# Reading substitutions in a nanobody against a CsbD-like protein

The nanobody covers a helical surface of a CsbD-like domain-containing protein from Dictyobacteraceae, where alanines and larger hydrophobic residues lie among lysines and an arginine. Structures and outcomes here are computed, so read every binding effect as a prediction.

Target: MSNEYENKDLGTKGDENTLKGKAKEAAGKIQSALGKATDNPKIEGKGDARQVEGKTQKTVGHTERKIDNALDPEKP

Starting nanobody: QVQLQESGGGLVQAGGSLRLSCAASGNIPSDNVMGWYRQAPGKERELVAGILRGGIAEYADSVKGRFTISRDNAKNTVYLQMNSLKPEDTAVYYCAVVLLPSYPGGDDEPYWGQGTQVTVSS

A model of the two together, with the target as the first chain:
Amino acid sequence: MSNEYENKDLGTKGDENTLKGKAKEAAGKIQSALGKATDNPKIEGKGDARQVEGKTQKTVGHTERKIDNALDPEKP
Amino acid sequence: QVQLQESGGGLVQAGGSLRLSCAASGNIPSDNVMGWYRQAPGKERELVAGILRGGIAEYADSVKGRFTISRDNAKNTVYLQMNSLKPEDTAVYYCAVVLLPSYPGGDDEPYWGQGTQVTVSS
């Protein structure tokens, strides 16, 4: 039986953060484009901020995966 | 809480076409981005295309001119028309919905579908 108490190890958390970050970054880029197209700097600014949040979260996720790979030499 | 159901994947010859669909259900605020991502074996998941309620869309450079994303807001359904398919388009395609609260850092957690396989043979 799998180990129920360890469902969120560092590598899994890193993969989750990478996926969330990618989605937020893409959504932010699209929202920024809407703000530009409608000449709405408030909407553009929200999109730009969301893009930065997504990039940061993606970077955190990649770092968590790299650390987990170093601690688990069985993974490629 | 959002549930996503993809359909339309399959096996197709290079140069062929497929149309993917993804129906979203549950409590879906009107401000959202729906999109398609893909993941080939051994690679990270990457954006293919995303679209806002108003129709503004973004595409990966590798699919521009070949793929078209569209949405039916009344059905909360997003579509991906894939033309001129190449073997390198082979991947599991995932639907995603990203909620856009008034400010970044709110409850904007992305929701993912289970994925649908697209295989393009040469």
């Amino acid at each position: 039986m799998s180990n129920e108490y360890e469902n969120k190890d560092l590598g899994t958390k890193g993969d989750e953060n990478t996926l969330k970050g990618k989605a937020k970054e893409a959504a932010g880029k699209i929202q920024s484009a809407l703000g530009k197209a409608t000449d709405n700097p408030k909407i553009e600014g929200k999109g730009d901020a969301r893009q930065v949040e997504g990039k940061t979260q993606k970077t955190v996720g990649h770092t968590e995966r790299k650390i987990d790979n170093a601690l688990d030499p069985e993974k490629p | 809480q959002v549930q996503l159901q993809e359909s339309g994947g399959g096996l197709v010859q290079a140069g062929g076409s497929l149309r993917l669909s993804c129906a979203a259900s549950g409590n879906i605020p009107s401000d959202n981005v729906m999109g398609w991502y893909r993941q080939a074996p051994g690679k990270e998941r990457e954006l293919v295309a995303g679209i806002l309620r108003g129709g503004i869309a973004e595409y990966a450079d590798s699919v521009k001119g070949r793929f078209t994303i569209s949405r039916d807001n009344a059905k909360n359904t997003v579509y991906l028309q894939m033309n001129s398919l190449k073997p390198e388009d082979t991947a599991v395609y995932y639907c995603a919905v990203v909620l856009l609260p008034s400010y970044p850092g709110g409850d904007d957690e992305p929701y993912w579908g289970q994925g649908t396989q697209v295989t393009v043979s040469s």

Numbering is sequential along each chain, not an antibody scheme. Substitutions are always in the nanobody. Each mutant is made from and compared with the reference, the best design so far.

## G50F/D108T

Suppose we introduce G50F/D108T. Is binding predicted to drop?

Result: Yes, and no reliable pose emerges. In the reference, CDR2's G50 grazes target I30, while CDR3's D108 forms salt bridges with target K24 and R50, despite nearby target E53. Phenylalanine adds bulk and threonine removes charge, so either could be responsible.

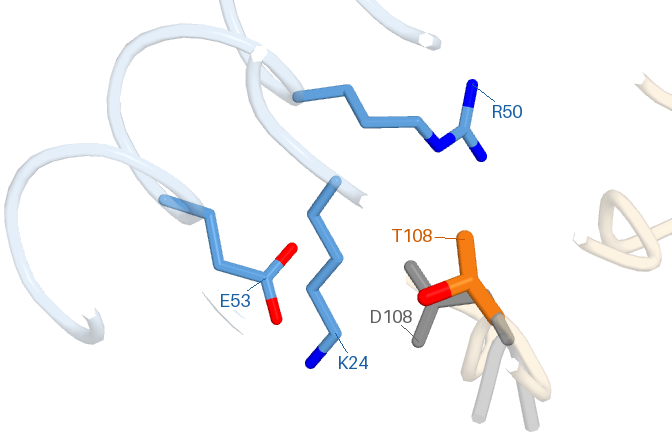
D108T overlaid on the reference pose by target K24, R50 and E53, with the old side chain gray, the new orange and target residues blue. Here and below, any dashes link polar atoms that lie close in one sampled model; a bond that most other predictions lack is treated as absent in the text.

## P104G/D108N

Does P104G/D108N affect how the nanobody binds?

Result: It seems to: predicted binding weakens, and placement becomes uncertain. Asparagine keeps D108's shape but lacks the charge for salt bridges. Glycine may also loosen CDR3 at P104, which only brushes target E53.

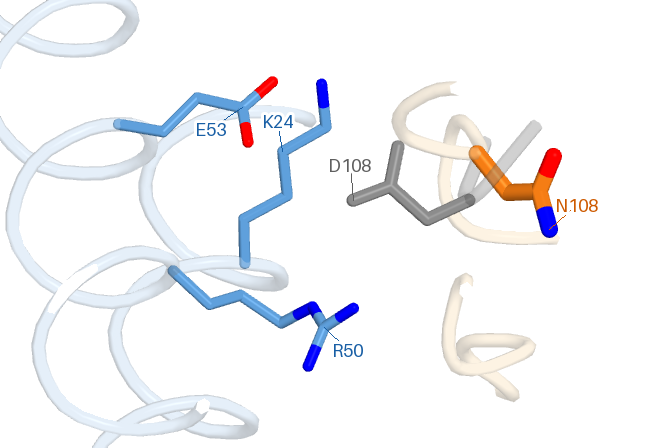
D108N overlaid on the reference pose by target K24, R50 and E53.

## G50I/L100F

How does G50I/L100F affect the favourability of binding?

Result: It is predicted to fall, with no dependable pose. G50 lies beside target I30, and CDR3's L100 rests against target R50. Both substitutions add bulk, so crowding is plausible at either.

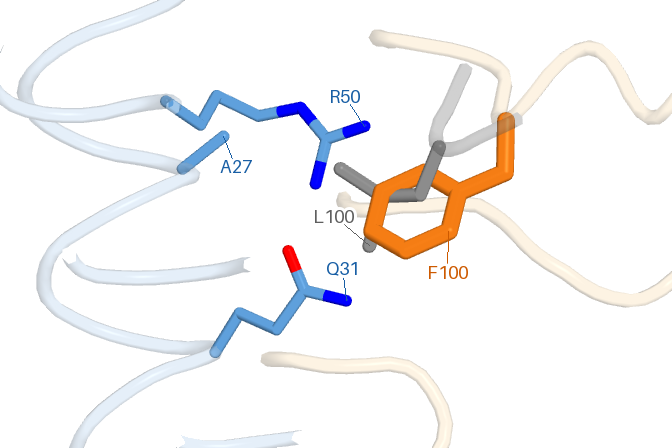
L100F overlaid on the reference pose by target A27, Q31 and R50.

## L100V/P101R

Which is predicted to bind more tightly, L100V/P101R or the reference?

Result: The reference; the mutant has no settled pose. Valine may fall short of target R50, which L100 reaches. P101 hydrogen-bonds to that arginine through its backbone, and another positive charge there could be repelled.

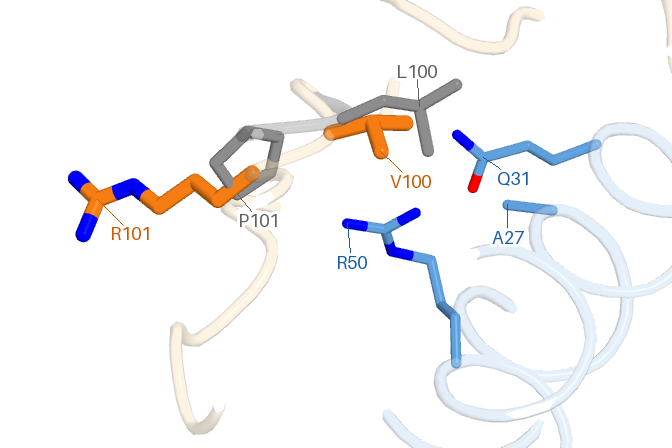
L100V/P101R overlaid on the reference pose by target A27, Q31 and R50.

## E58D/P101A

What does E58D/P101A do to predicted affinity?

Result: It raises it, making this mutant the reference. The shorter D58 in CDR2 still touches target I30, and A101 keeps the backbone bond to target R50. The backbones of P104 and G106 gain hydrogen bonds to target K24, and D108 settles against target R50, although Y37 and V98 lose contact with target alanines. CDR3 may sit better, but neither substitution can be credited alone.

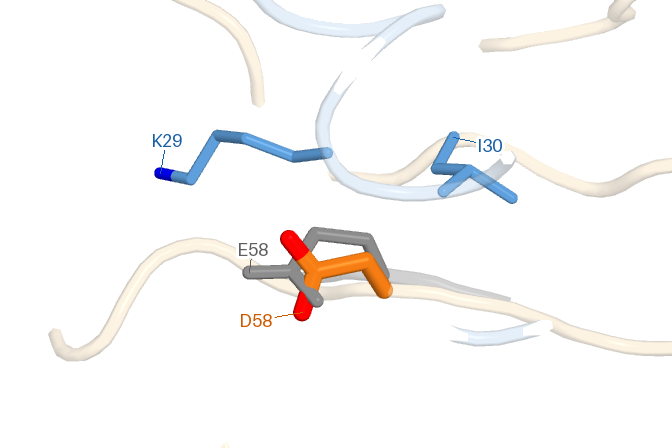
E58D beside target K29 and I30.

## L52S/L100V/P104I

If we introduce L52S/L100V/P104I, is binding predicted to drop?

Result: Yes, sharply, leaving no trustworthy pose. CDR2's L52 covers target I30 and L34, a hydrophobic patch that small, polar serine should suit poorly. Valine shortens L100 beside target R50, and isoleucine replaces the P104 ring nestled against target K46, A49 and R50.

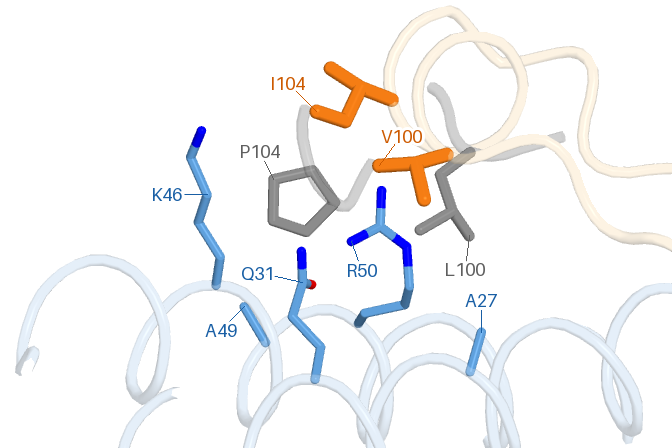
P104I/L100V overlaid on the reference pose by target A27, Q31, K46, A49 and R50.

## V33E/P104S

Does V33E/P104S change binding?

Result: Apparently: predicted binding weakens greatly, and the pose is unresolved. CDR1's V33 meets target A27, which cannot compensate a buried charge. Serine also gives up P104's rigidity and its nonpolar surface against target K46, A49 and R50.

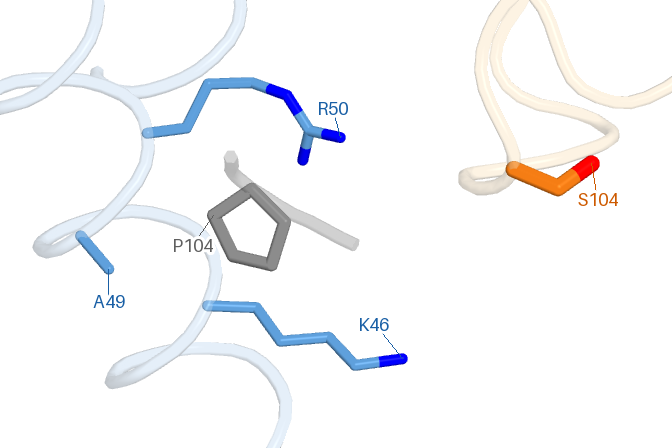
P104S overlaid on the reference pose by target K46, A49 and R50.

## I56T

How does binding favourability respond to I56T?

Result: It is predicted to stay about level, so the reference stands. CDR2's I56 touches target A33 and L34, and threonine keeps only the latter contact. A smaller branched side chain seems sufficient here.

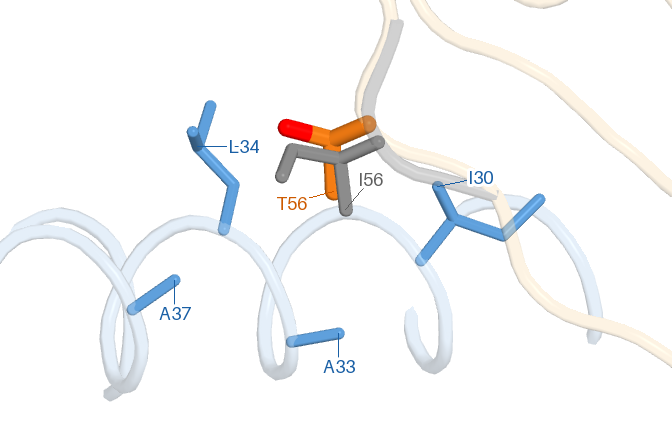
I56T beside target I30, A33, L34 and A37.

## I51F/I56L

Between I51F/I56L and the reference, which is expected to bind more tightly?

Result: The reference, by far; the mutant cannot be placed reliably. I51 scarcely reaches target I30, so phenylalanine might instead disturb CDR2 itself. Leucine shifts the branch point of I56 against target A33 and L34.

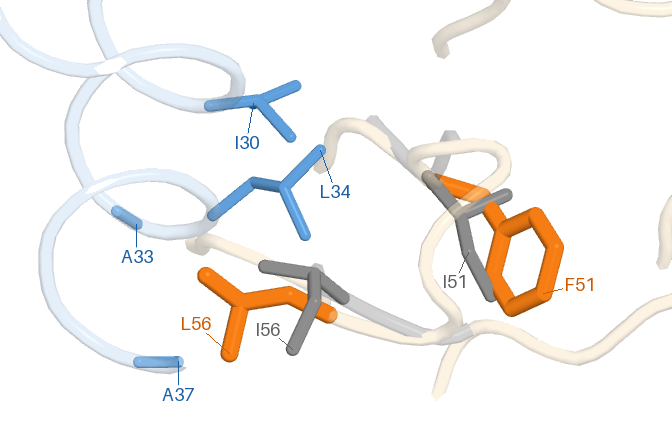
I56L/I51F overlaid on the reference pose by target I30, A33, L34 and A37.

## E109W

What happens to predicted affinity with E109W?

Result: It falls steeply, and no convincing pose remains. CDR3's E109 has no persistent target contact in this reference, so contacts do not explain the loss. Its charge may complement the lysine-rich surface, or tryptophan may distort the loop.

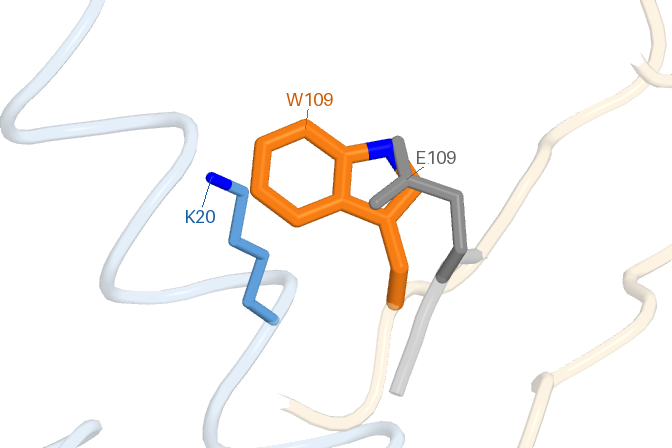
E109W near target K20.

## D107T

Suppose we make D107T. Is binding predicted to drop?

Result: Yes, greatly, and placement becomes doubtful. CDR3's D107 only skims target K20, but charges attract at a distance, and neutral threonine would lose that pull.

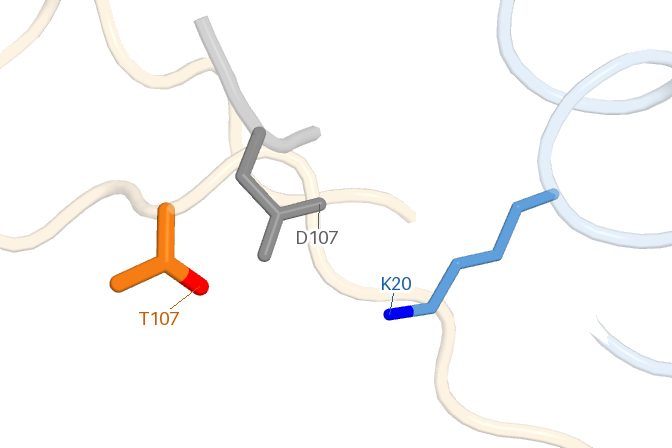
D107T overlaid on the reference pose by target K20.

## I56T/S102P

Does I56T/S102P affect binding?

Result: It seems to: predicted binding improves, and this becomes the reference. T56 trades target A33 for I30 while keeping L34. In CDR3, S102 grazed target K46, whereas P102 hydrogen-bonds to it through the backbone, and V98 regains target A23. Since I56T alone changed little, proline probably supplies the benefit, perhaps by stiffening the loop.

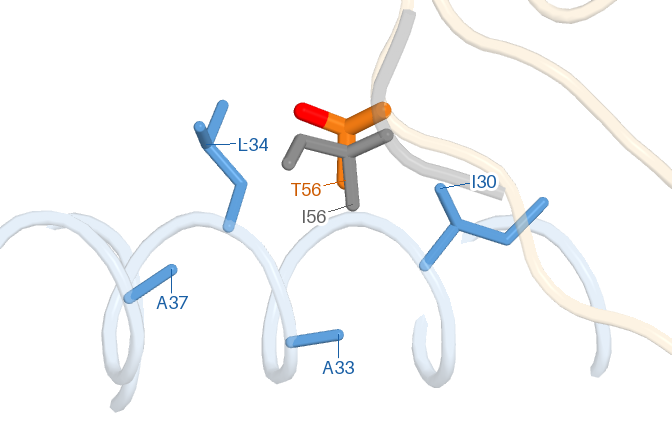
I56T beside target I30, A33, L34 and A37.

## G105S/G106V/P110V

How is binding favourability affected by G105S/G106V/P110V?

Result: It is predicted to plunge, with no clear pose. In the reference's CDR3, G105 brushes target K24 and E53, G106's backbone bonds to target K24, and P110 lies against target K20 and A23. Replacing glycines and a proline could reshape the loop, but no single cause is isolated.

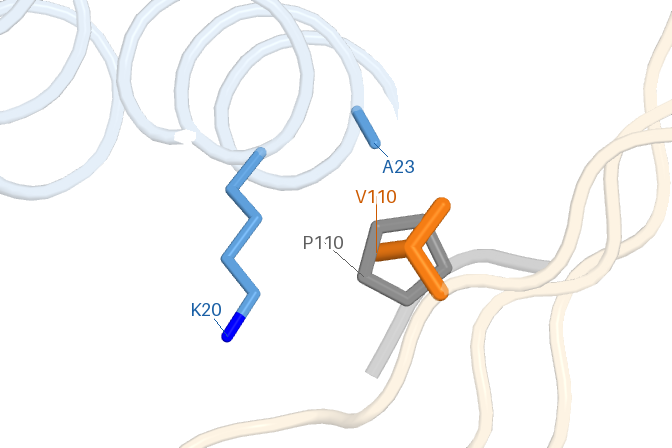
P110V overlaid on the reference pose by target K20 and A23.

## I51L/P104W/D107Q

Which is predicted to hold the target more tightly, I51L/P104W/D107Q or the reference?

Result: The reference, by a wide margin; the mutant's pose is indeterminate. Glutamine cannot keep the salt bridge D107 now makes with target K20. Tryptophan may overfill P104's place among target K46, A49 and R50, while I51L alters a residue only marginally touching target I30.

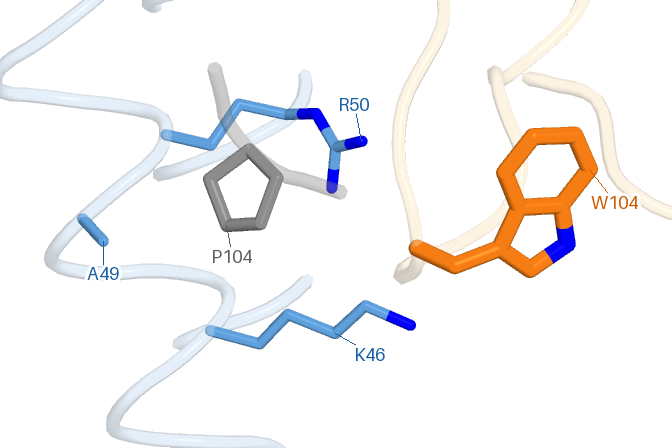
P104W overlaid on the reference pose by target K46, A49 and R50.

## R53G/G105S/P110V

What does R53G/G105S/P110V do to expected affinity?

Result: It increases it, giving a new reference. CDR2 position 53 makes no lasting contact before or after, S105 grazes target E53, and V110 keeps proline's contacts with target K20 and A23. Y37 regains target A23 and V98 target A27. Meanwhile, P104 and G106 lose their backbone bonds to target K24, and P104 leaves target K46. Better coverage of the alanines may outweigh those losses.

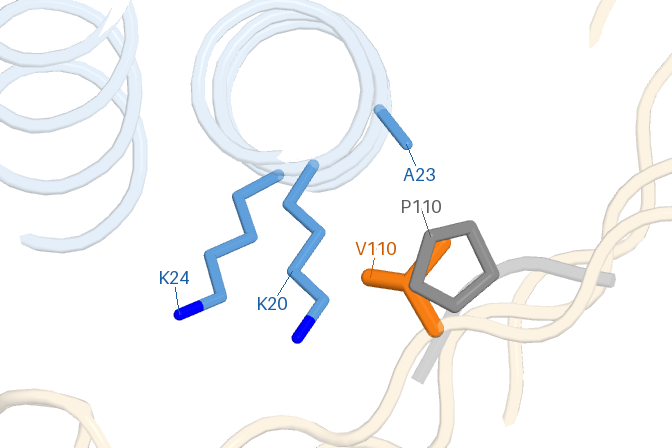
P110V beside target K20, A23 and K24.

## T56Q/A101S/D108N

With T56Q/A101S/D108N introduced, is binding predicted to drop?

Result: Yes, severely, without a credible pose. Glutamine puts a longer polar group by target I30 and L34, and serine adds a hydroxyl where A101's backbone bonds to target R50. Asparagine removes D108's salt bridge to that arginine. Every mutant neutralizing D108 has fared worse, though always with other substitutions.

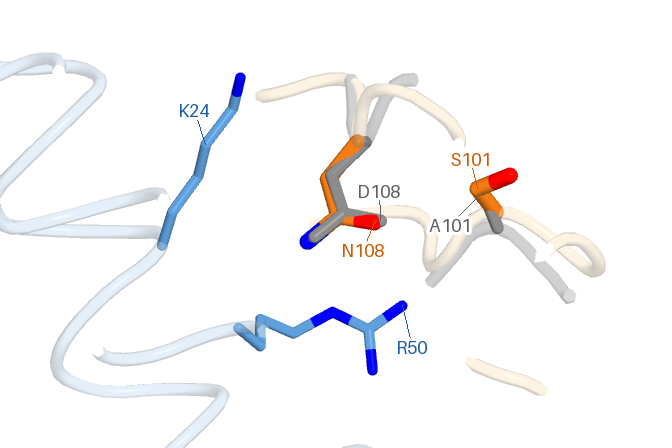
D108N/A101S overlaid on the reference pose by target K24 and R50.

## G106V

Does G106V affect binding?

Result: It appears to: predicted binding strengthens, and the mutant becomes the reference. G106 brushed target K24 and E53, while valine makes no steady contact. The benefit looks indirect, since D107 gains salt bridges to target K20 and K24, and D108 a backbone bond to target K20.

This mutant differs from the much poorer G105S/G106V/P110V only by R53G, so that substitution matters in this setting. Contacts do not show why, but shedding a positive charge may help against a basic surface.

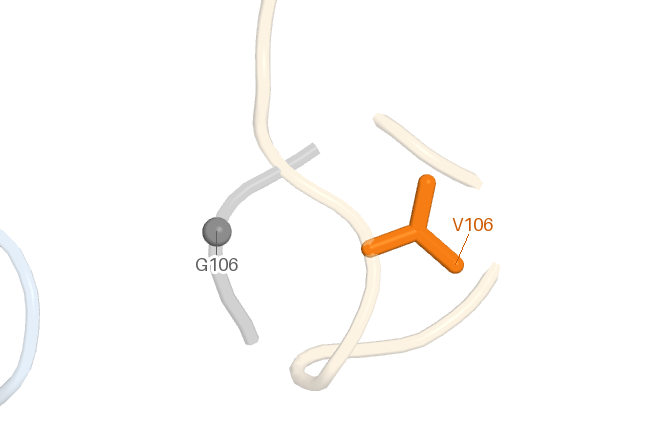
G106V, with the previous nanobody overlaid on the new pose and no target residue close enough to draw.

## G50A

How does G50A affect binding favourability?

Result: It is predicted to fall sharply, and the pose becomes unreliable. G50 just reaches target I30, and even an added methyl group is costly. Together with the phenylalanine and isoleucine mutants, this suggests either no spare room or a backbone that needs glycine.

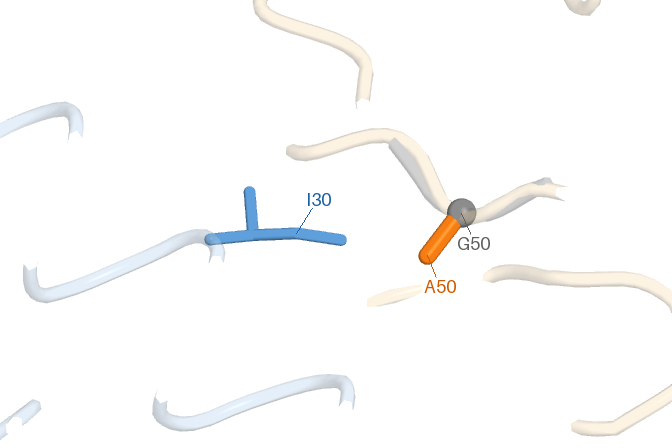
G50A overlaid on the reference pose by target I30.

## D58Y/A101T

Compare D58Y/A101T with the reference: which is predicted to bind more tightly?

Result: The reference, by a long way. Tyrosine keeps D58's contact with target I30 but loses its contact and salt bridge with target K29. T101 retains the backbone bond to target R50. Y37 gains target A26 and P104 target K46, while T56 loses target I30. The missing charge is a plausible cause, though A101T may contribute.

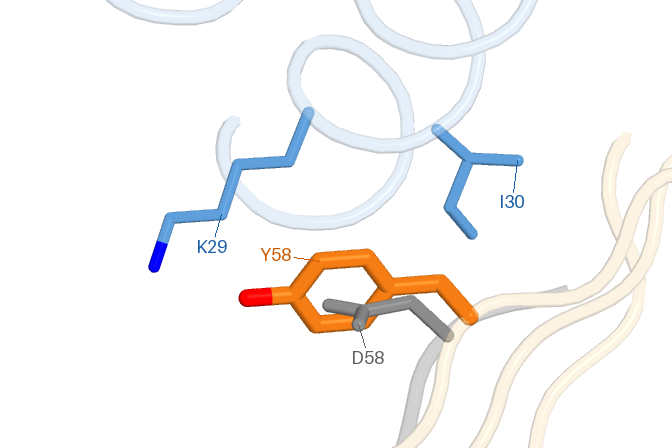
D58Y beside target K29 and I30.

## What this target wants

The best design carries R53G/I56T/E58D/P101A/S102P/G105S/G106V/P110V. It is predicted to bind far better than the starting nanobody, with a confidently modelled interface.

Final nanobody: QVQLQESGGGLVQAGGSLRLSCAASGNIPSDNVMGWYRQAPGKERELVAGILGGGTADYADSVKGRFTISRDNAKNTVYLQMNSLKPEDTAVYYCAVVLLAPYPSVDDEVYWGQGTQVTVSS

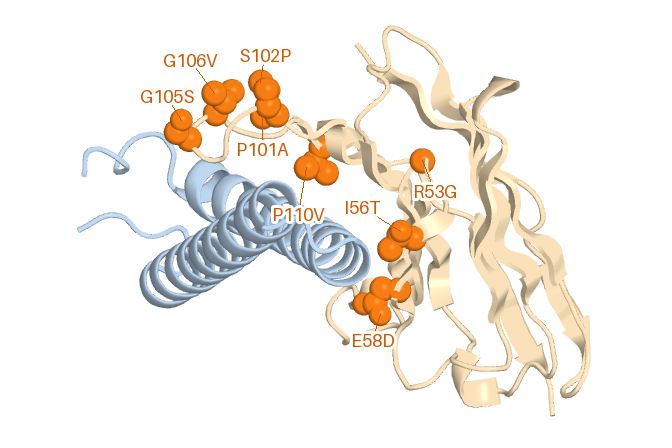
The final complex, with the target pale blue, the nanobody pale orange and substituted side chains as orange spheres.

The predictions favor nonpolar cover for the target's L19, A23, A26, A27, I30 and L34, supplied by the nanobody's V33, Y37, L47, L52, V98, V110 and W112, with isoleucine or threonine at 56. The framework contacts, including those of E44 and R45 with target K22, were never tested by substitution.

Around that patch, they favor acids facing basic residues: D58 for target K29, D107 for target K20 and K24, and D108 for target R50. CDR3 does well with L100 against target R50, P104 against target A49, and A101 and P102 offering backbone bonds to target R50 and K46. Glycine at 53 and valine at 106 appear to help without touching the target steadily.

The clearest things to avoid, each predicted from a single substitution, are enlarging G50, neutralizing D107 and putting tryptophan at 109. Mutants that neutralize D58 or D108, put a charge at 33, or replace I51, L52, L100 or P104 are also disfavored, though their accompanying substitutions leave the cause less certain.